# Editing a minibinder against a bacterial HicB-like antitoxin

The target was a bacterial protein annotated as containing a HicB-like antitoxin domain.

Target sequence: MKTFGRIYRAIVEPDDPKGFVAILPAIPGLVAHGDSEETAVGLLRELLRNRLVQLEGAGQSLPEDNIQIVWDEEDEEAGAKLITVEV

Starting binder sequence: SKKLNRRKGKRALIFVDFAYIDDDGEIVYDSFTIVPNGGKELSDEEIEEIILNRYGISEEQLLEVEYEREDYI

This is the structural model for those sequences.
């Protein structure tokens, strides 16, 4: 299995009306949904891996985790979690 | 927007591209993504403040800012 040795921050939070959504803000459009946090994060990791393979194959540099998080107690009370995804 | 009929959870990501003059007088281009809290809409002024604080620069060093918002749902 190919590894890139890169770590990106992701957000996983409850989805409406049920389930979870995971996003990886450094890469536009990188969003996954699952019926558990683990499923959403696992799908997000697969999407990330595929995106990096595509970029590398196109001879493009891989995106940095250049994000600024504006986070407060309401996010935590809503069940949002900041996590890392390694590929 | 009002919280009366709505559960928190939706976010709009803000993709920022900008340029500034560094302390050596060189023009630097950079970009990053702002992740606002789920219920907060950031004004142009707040986005500028984030840039200035993140890069440790003054308003006079900031040359141009372009950004766009995308919902991730």
């Amino acid at each position: 299995m190919k590894t890139f040795g890169r770590i990106y921050r992701a957000i996983v939070e409850p989805d409406d009306p049920k389930g979870f959504v995971a996003i990886l803000p450094a890469i536009p459009g990188l969003v996954a949904h699952g019926d558990s946090e683990e499923t959403a994060v696992g799908l997000l990791r697969e999407l990330l891996r595929n995106r990096l393979v595509q970029l590398e194959g196109a001879g493009q540099s891989l995106p940095e985790d250049n994000i600024q998080i504006v986070w407060d107690e309401e996010d935590e009370e809503a069940g949002a979690k900041l996590i890392t995804v390694e590929v | 927007s009002k919280k009366l009929n709505r559960r928190k959870g939706k976010r709009a990501l803000i993709f920022v591209d900008f340029a500034y003059i560094d302390d050596d007088g060189e023009i630097v281009y950079d970009s990053f993504t702002i992740v606002p809290n789920g219920g907060k809409e950031l004004s142009d002024e707040e986005i500028e403040e984030i840039i200035l604080n993140r890069y440790g620069i003054s308003e006079e060093q900031l040359l141009e800012v372009e950004y766009e918002r995308e919902d991730y749902i």

All structures and binding outcomes here were predicted computationally, and none was measured in an experiment.

## R11F and F32Y

The first mutant, R11F with F32Y, was predicted to bind far more weakly than the starting design, which served as the reference until a better design replaced it. Binder R11 had formed salt bridges with target E13 and D75 and rested against W71, while binder F32 lay against target N66 and Q68. The mutant could not be placed reliably. Losing the positive charge was a plausible cause, though the edits were not separated.

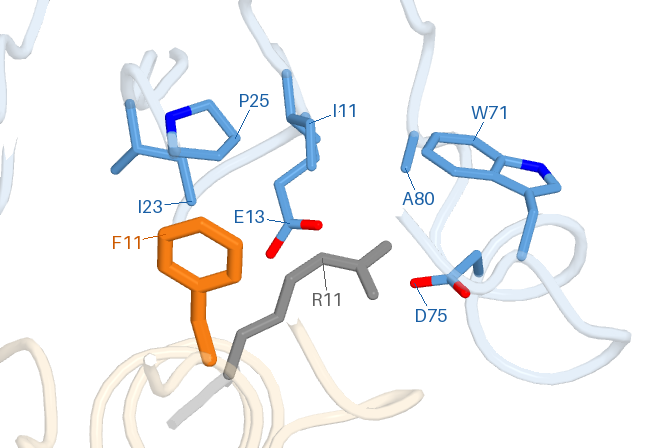
R11F near target E13, W71 and D75, with the old side chain in gray, the new one in orange and target residues in blue. Each close-up shows one of several predicted models, with close polar atoms joined by dashes; the text follows the consensus of the predictions, so the two can differ.

## I34A, I50V and Y72R

Combining I34A, I50V and Y72R gave much weaker predicted binding and no dependable pose. Binder I34 and I50 had only grazed target Q68 and V70, whereas binder Y72 had covered target I23 and V31. A charged arginine may have suited that nonpolar patch poorly, or shrinking both isoleucines may have loosened the binder's own packing.

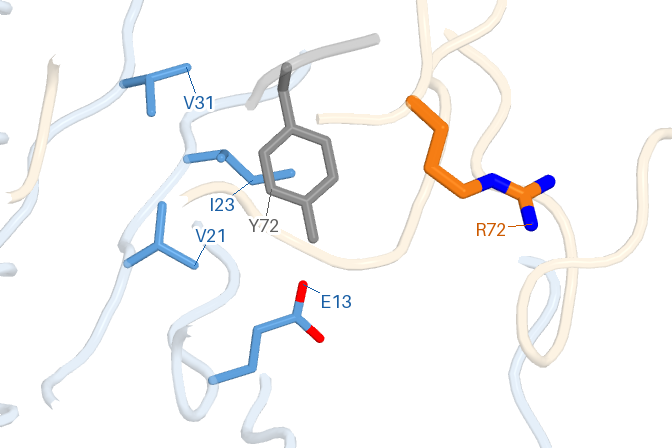
Y72R, with the mutant laid onto the reference pose, near target I23 and V31.

## L13M, F32N and E70L

With L13M, F32N and E70L, the binder was predicted to bind more weakly, and its position became uncertain. On the binder's strands, L13 had contacted target I23 and P25, F32 had met target N66 and Q68, and E70 had brushed target P28. Exchanging a broad aromatic ring for a small amide could have cost packing surface, but any of the edits might have contributed.

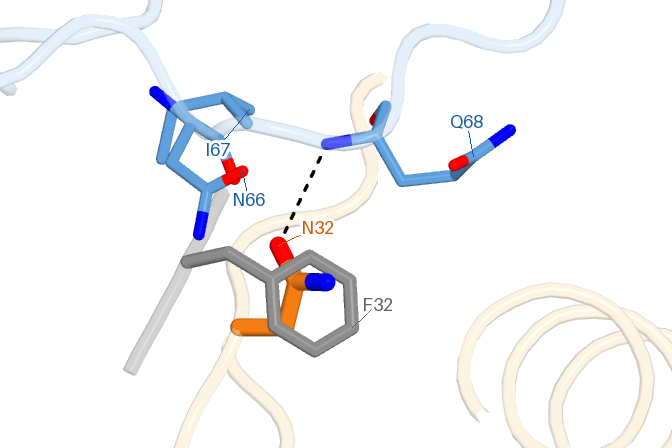
F32N beside target N66, I67 and Q68.

## R11W and R54F

The R11W and R54F mutant was predicted to bind far more weakly. Binder R54, in the second helix, had hydrogen-bonded to target Q68 and the backbone of I67. Phenylalanine could not donate those bonds, nor could tryptophan replace the salt bridges of binder R11. These losses offered a likely explanation, although no trustworthy pose emerged to confirm it.

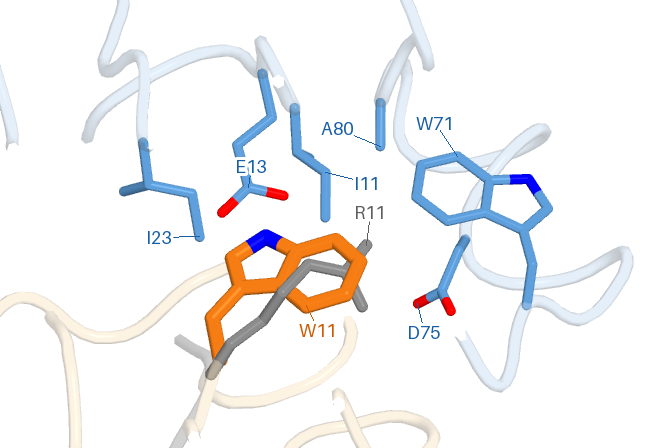
R11W among target E13, I23, W71 and D75.

## R11F, F15W and S31Q

Predicted binding weakened when R11F was joined by F15W and S31Q. Binder F15 had rested on target P28, and binder S31 had made only glancing contact with target N66. The mutant's placement was too uncertain to reveal new contacts, but removal of the arginine was again a suspect.

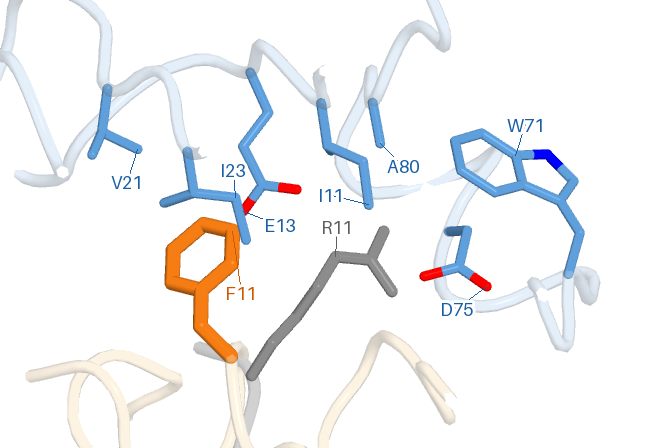
R11F with target E13, I23, W71 and D75.

## N37Q and R54G

Together, N37Q and R54G gave a mutant predicted to bind more weakly. Binder Q37 kept the backbone hydrogen bond to target V70, touched target D72 without hydrogen-bonding to it, and bonded to target E74 instead. Binder G54 lost the arginine's bonds to target I67 and Q68. That loss seemed the likelier cause, and a new contact between binder R11 and target I23 apparently did not compensate.

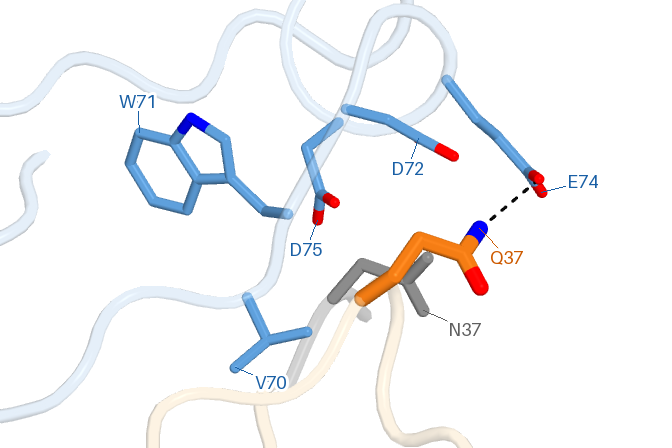
N37Q near target V70, D72 and E74.

## N37P

The single mutant N37P was predicted to bind far more tightly and became the reference. In this binder loop, asparagine had hydrogen-bonded to target D72 and, backbone to backbone, to target V70. Proline gave up those bonds and nestled against target V70 and W71. Its ring supplies nonpolar surface and restricts the backbone, so better packing or a stiffer loop probably outweighed the lost bonds.

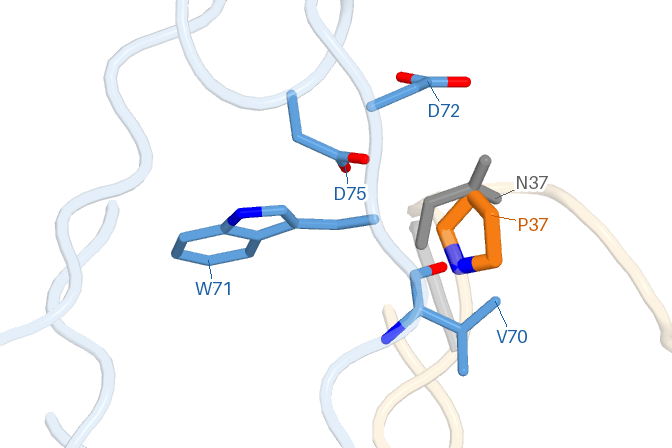
N37P beside target V70, W71 and D72.

## I34F and I50A

Adding I34F and I50A made predicted binding much weaker and left the pose unresolved. Both binder isoleucines had merely skimmed target Q68 and V70, so lost interface contacts hardly explained so large a change. Enlarging a strand residue while shrinking a helix residue may instead have disturbed the binder's fold.

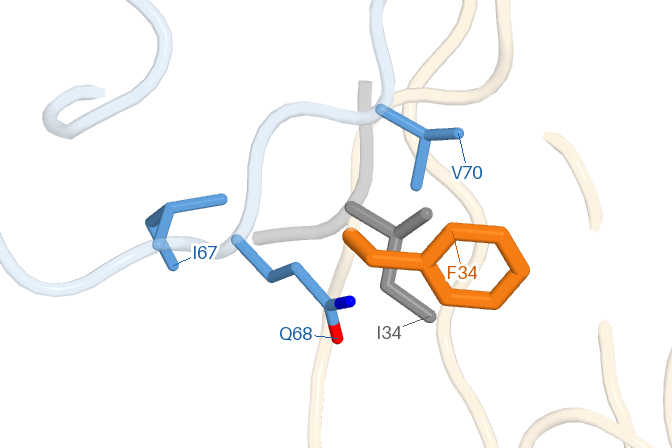
I34F near target I67, Q68 and V70.

## S31K

The S31K mutant was predicted to bind about as tightly as the reference and was not kept. A light touch on target N66 became a hydrogen bond from the binder's backbone. That bond did not use the lysine's charge and brought no evident benefit.

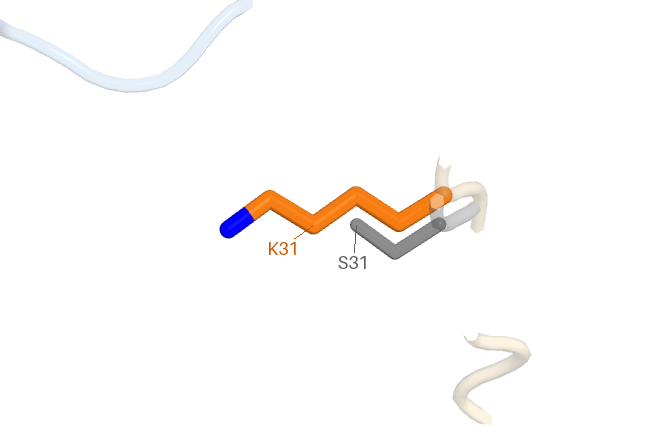
S31K, with no target residue close enough to be drawn.

## D24N

D24N left predicted binding essentially unchanged, and the reference stood. Neither residue in this binder loop made lasting contact with the target, which probably explained why removing the charge mattered little.

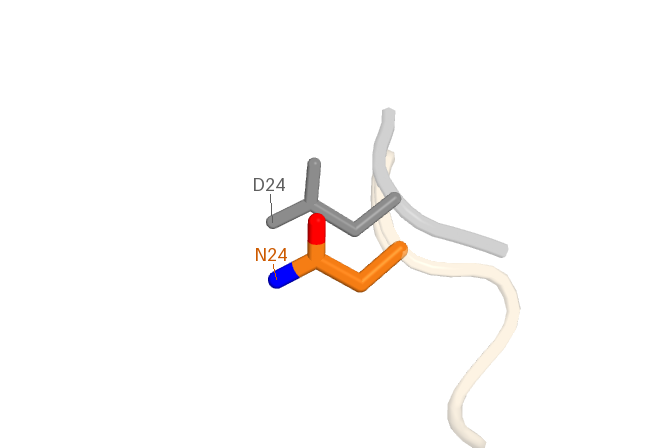
D24N, with no target residue within drawing range.

## R11L

On its own, R11L produced a mutant predicted to bind far more weakly. Leucine reached target I23, but the salt bridges from this position to target E13 and D75 disappeared. Binder R7 picked up a bridge to target E13 without rescuing the result. This edit isolated position 11 and suggested that nonpolar packing was a poor substitute for pairing with the acidic patch, consistent with the earlier aromatic replacements.

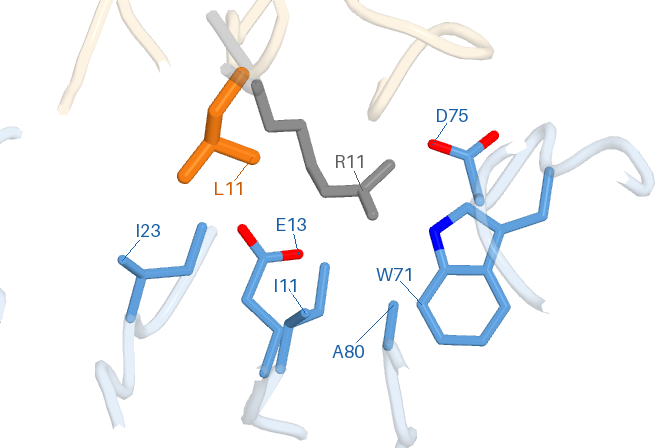
R11L among target E13, I23 and D75.

## R7H, I50M and R54K

The mutant carrying R7H, I50M and R54K was predicted to bind more weakly. Binder R7, in the first helix, had formed salt bridges with target D72, E74 and D75; the shorter, mostly neutral histidine only grazed target D16. Binder M50 settled against target V70, and binder K54 traded the arginine's bonds for one to target N66, which the backbone of binder S31 also engaged. The lost charge pairing may have outweighed these gains.

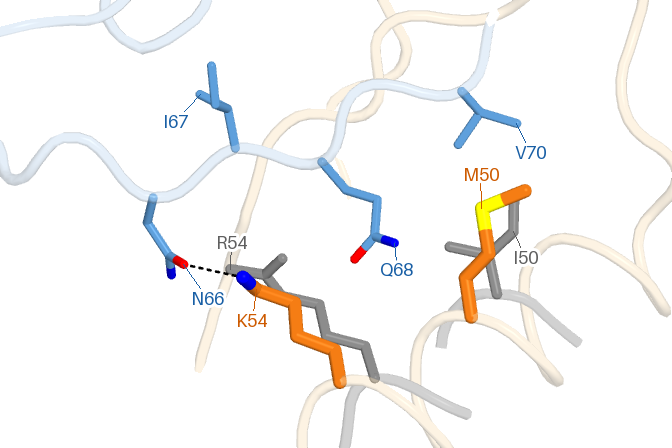
R54K and I50M near target N66, I67, Q68 and V70.

## L4D

Predicted binding stayed about the same with L4D, which was not carried forward. This position in the binder's first helix had no persistent target contact before or after, so even a switch from nonpolar to acidic appeared tolerable.

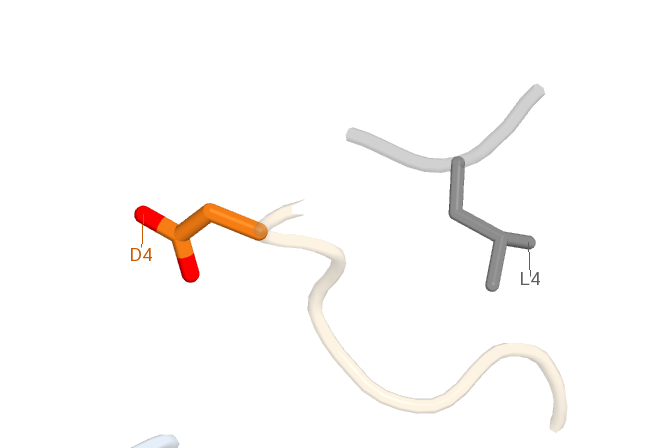
L4D, with the old binder laid onto the new pose and no target residue near enough to be drawn.

## R6Y, V35A and P37A

Far weaker binding was predicted for R6Y, V35A and P37A together, with no reliable placement. Binder R6 had formed a salt bridge with target D15. Binder V35 had fitted against target I11, P25 and I69 while its backbone paired with target Q68 and V70. The alanines would have reduced packing both there and at the proline's site, and tyrosine removed a charge, so no single cause could be assigned.

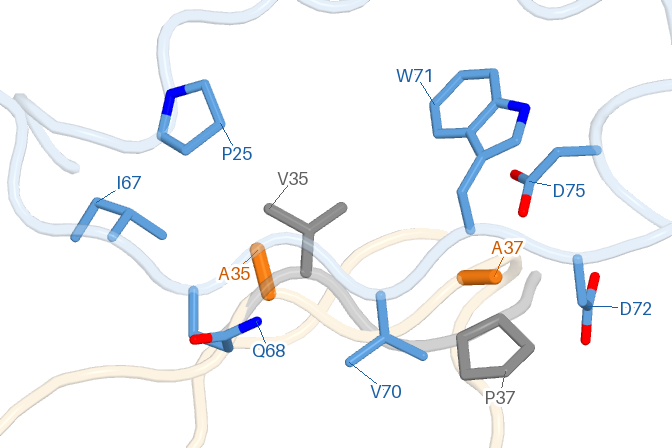
V35A and P37A near target P25, Q68, V70 and W71.

## R7Y, R11K and T33M

With R7Y, R11K and T33M, the mutant was predicted to bind more weakly. Binder Y7 met target E13 in place of the arginine's acidic partners, and binder K11 held no steady contact despite its charge. Binder M33 preserved strand pairing with target N66 and Q68 but lost threonine's hydrogen bond to the backbone of target P25, leaning on A26 and I67 instead.

The pose also shifted, separating binder L13, F15 and F32 from target P25, P28 and N66, respectively. Lysine may have lacked arginine's reach, or methionine may have been too bulky for the threonine's place.

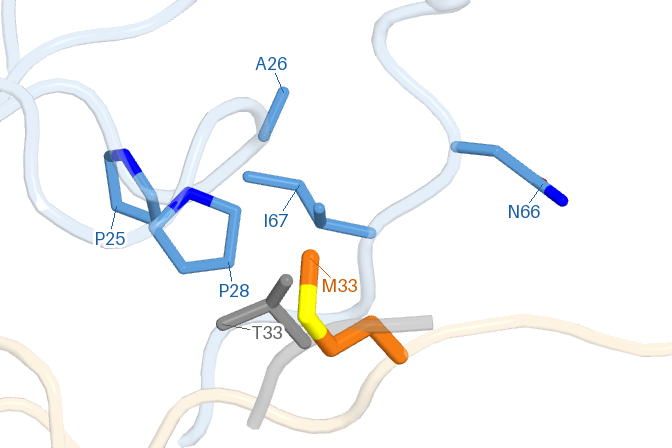
T33M among target P25, A26, N66 and I67.

## S31K, I50V and R54K

The combination of S31K, I50V and R54K was predicted to bind more tightly, and these edits joined N37P in the reference. Binder V50 sat more firmly against target Q68 and V70 than isoleucine had. Binder K54 kept the bond to the backbone of target I67 and hydrogen-bonded to N66 in place of Q68. Binder Y55 and the backbone of binder K31 also bonded to target N66, while binder I34 closed onto target V70.

The smaller side chains may have let the second helix sit better against the target strand. S31K had been neutral alone, and the other edits had each appeared in mutants with weaker predicted binding, showing how an edit's companions can obscure its value.

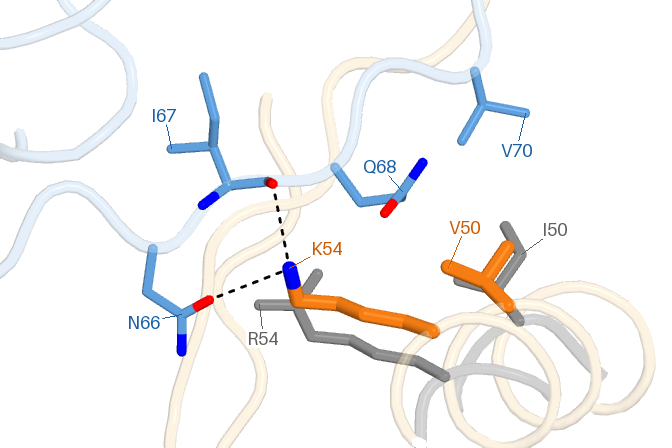
R54K and I50V beside target N66, I67, Q68 and V70.

## P37N, V50I and K54R

Restoring the starting residues through P37N, V50I and K54R gave a mutant predicted to bind far more weakly. Binder N37 hydrogen-bonded to target V70, D72 and D75 but lacked proline's packing. Binder positions 34 and 50 no longer pressed on target V70, and positions 54 and 55 lost their bonds to target N66. The result supported the inference that packing around target V70 was worth more than extra polar contacts from the loop.

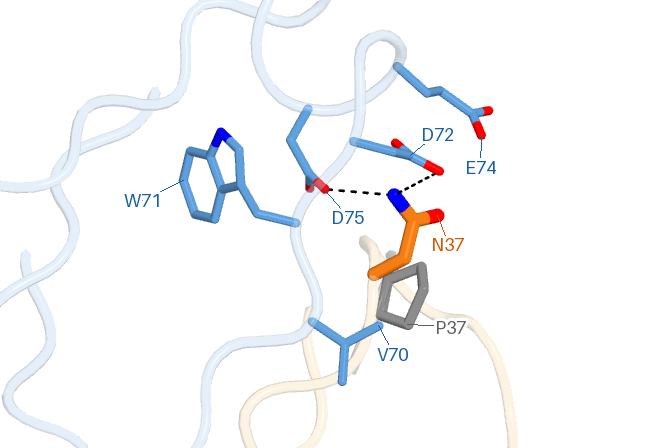
P37N near target V70, W71, D72 and D75.

## G38K and E70V

Predicted binding tightened with G38K and E70V, and both were carried into the reference. Binder K38 retained glycine's backbone hydrogen bond to target D75, while binder position 70 lost its faint contact with target P28. Target W71 gained packing from binder R11 and a backbone bond with binder V35, although binder I34 eased away from target V70.

Contacts at the edited positions did not explain the gain. Both edits made the binder's net charge more positive, which may have suited this acidic target.

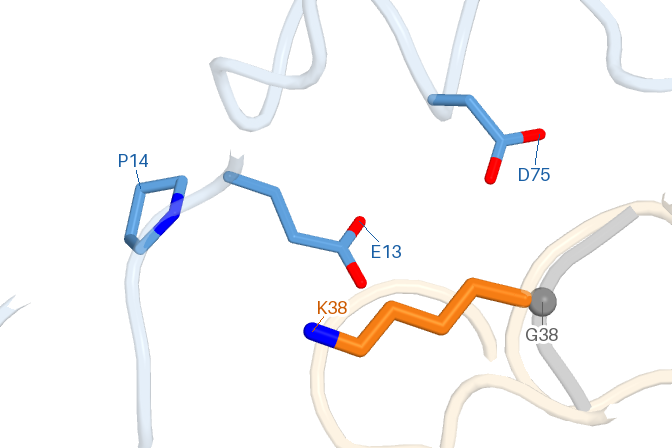
G38K near target E13, P14 and D75.

## F15E, K31H and K38Q

The F15E, K31H and K38Q mutant was predicted to bind more weakly and was set aside. The edited residues kept their respective contacts with target P28, N66 and D75. Elsewhere, binder R11 and V35 lost their contacts with target W71, while binder I34 regained target V70 and binder K40 formed a salt bridge with target D72. Each edit moved the net charge in the negative direction, and glutamate was probably a poorer partner than phenylalanine for a proline ring, but these effects were not separated.

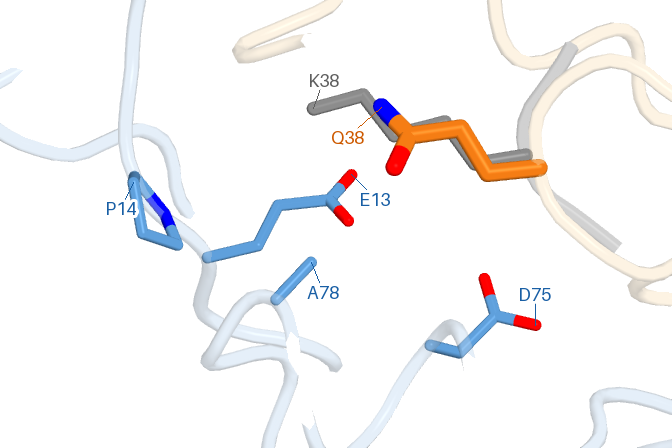
K38Q near target E13, P14, D75 and A78.

## The design with S31K, N37P, G38K, I50V, R54K and E70V

The best design carried S31K, N37P, G38K, I50V, R54K and E70V, and was predicted to bind far more tightly than the start.

Final binder sequence: SKKLNRRKGKRALIFVDFAYIDDDGEIVYDKFTIVPPKGKELSDEEIEEVILNKYGISEEQLLEVEYERVDYI

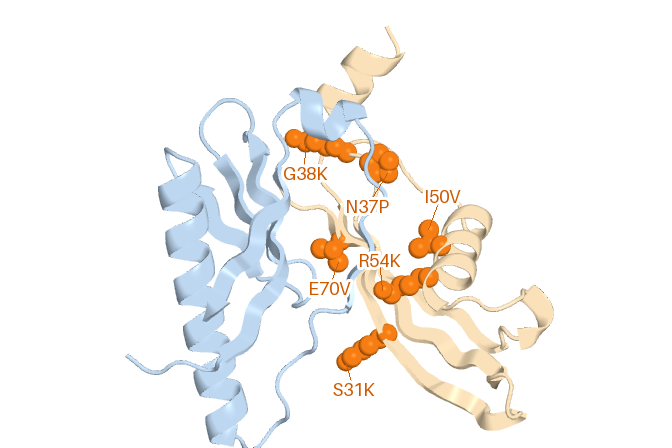
The final complex, with the target in pale blue, the binder in pale orange and side chains that differ from the start as orange spheres.

## What the target wanted from a binder

The predictions favored a binder strand paired with the target's backbone from N66 to W71. On that strand, binder T33 offered a small polar side chain to the backbone of target P25, and binder V35 a branched nonpolar one to target I11, P25 and I69. Nonpolar and aromatic residues at binder L13, F15, F32 and Y72 extended the packing, though all these positions were changed only in combinations.

The clearest preferences were for arginine at binder position 11, facing target E13 and D75, and proline at binder position 37, against target V70 and W71. Binder K31, V50 and K54 were favored as a group along target N66 to V70, and binder K38 and V70 as a pair. Binder positions 4 and 24 tolerated the edits tried.

The predictions argued most directly against a nonpolar replacement for binder R11. With less certainty, they disfavored removing other positive charges near the target's acidic residues, shrinking binder V35 or P37, and leaving binder position 54 without a side chain able to donate hydrogen bonds.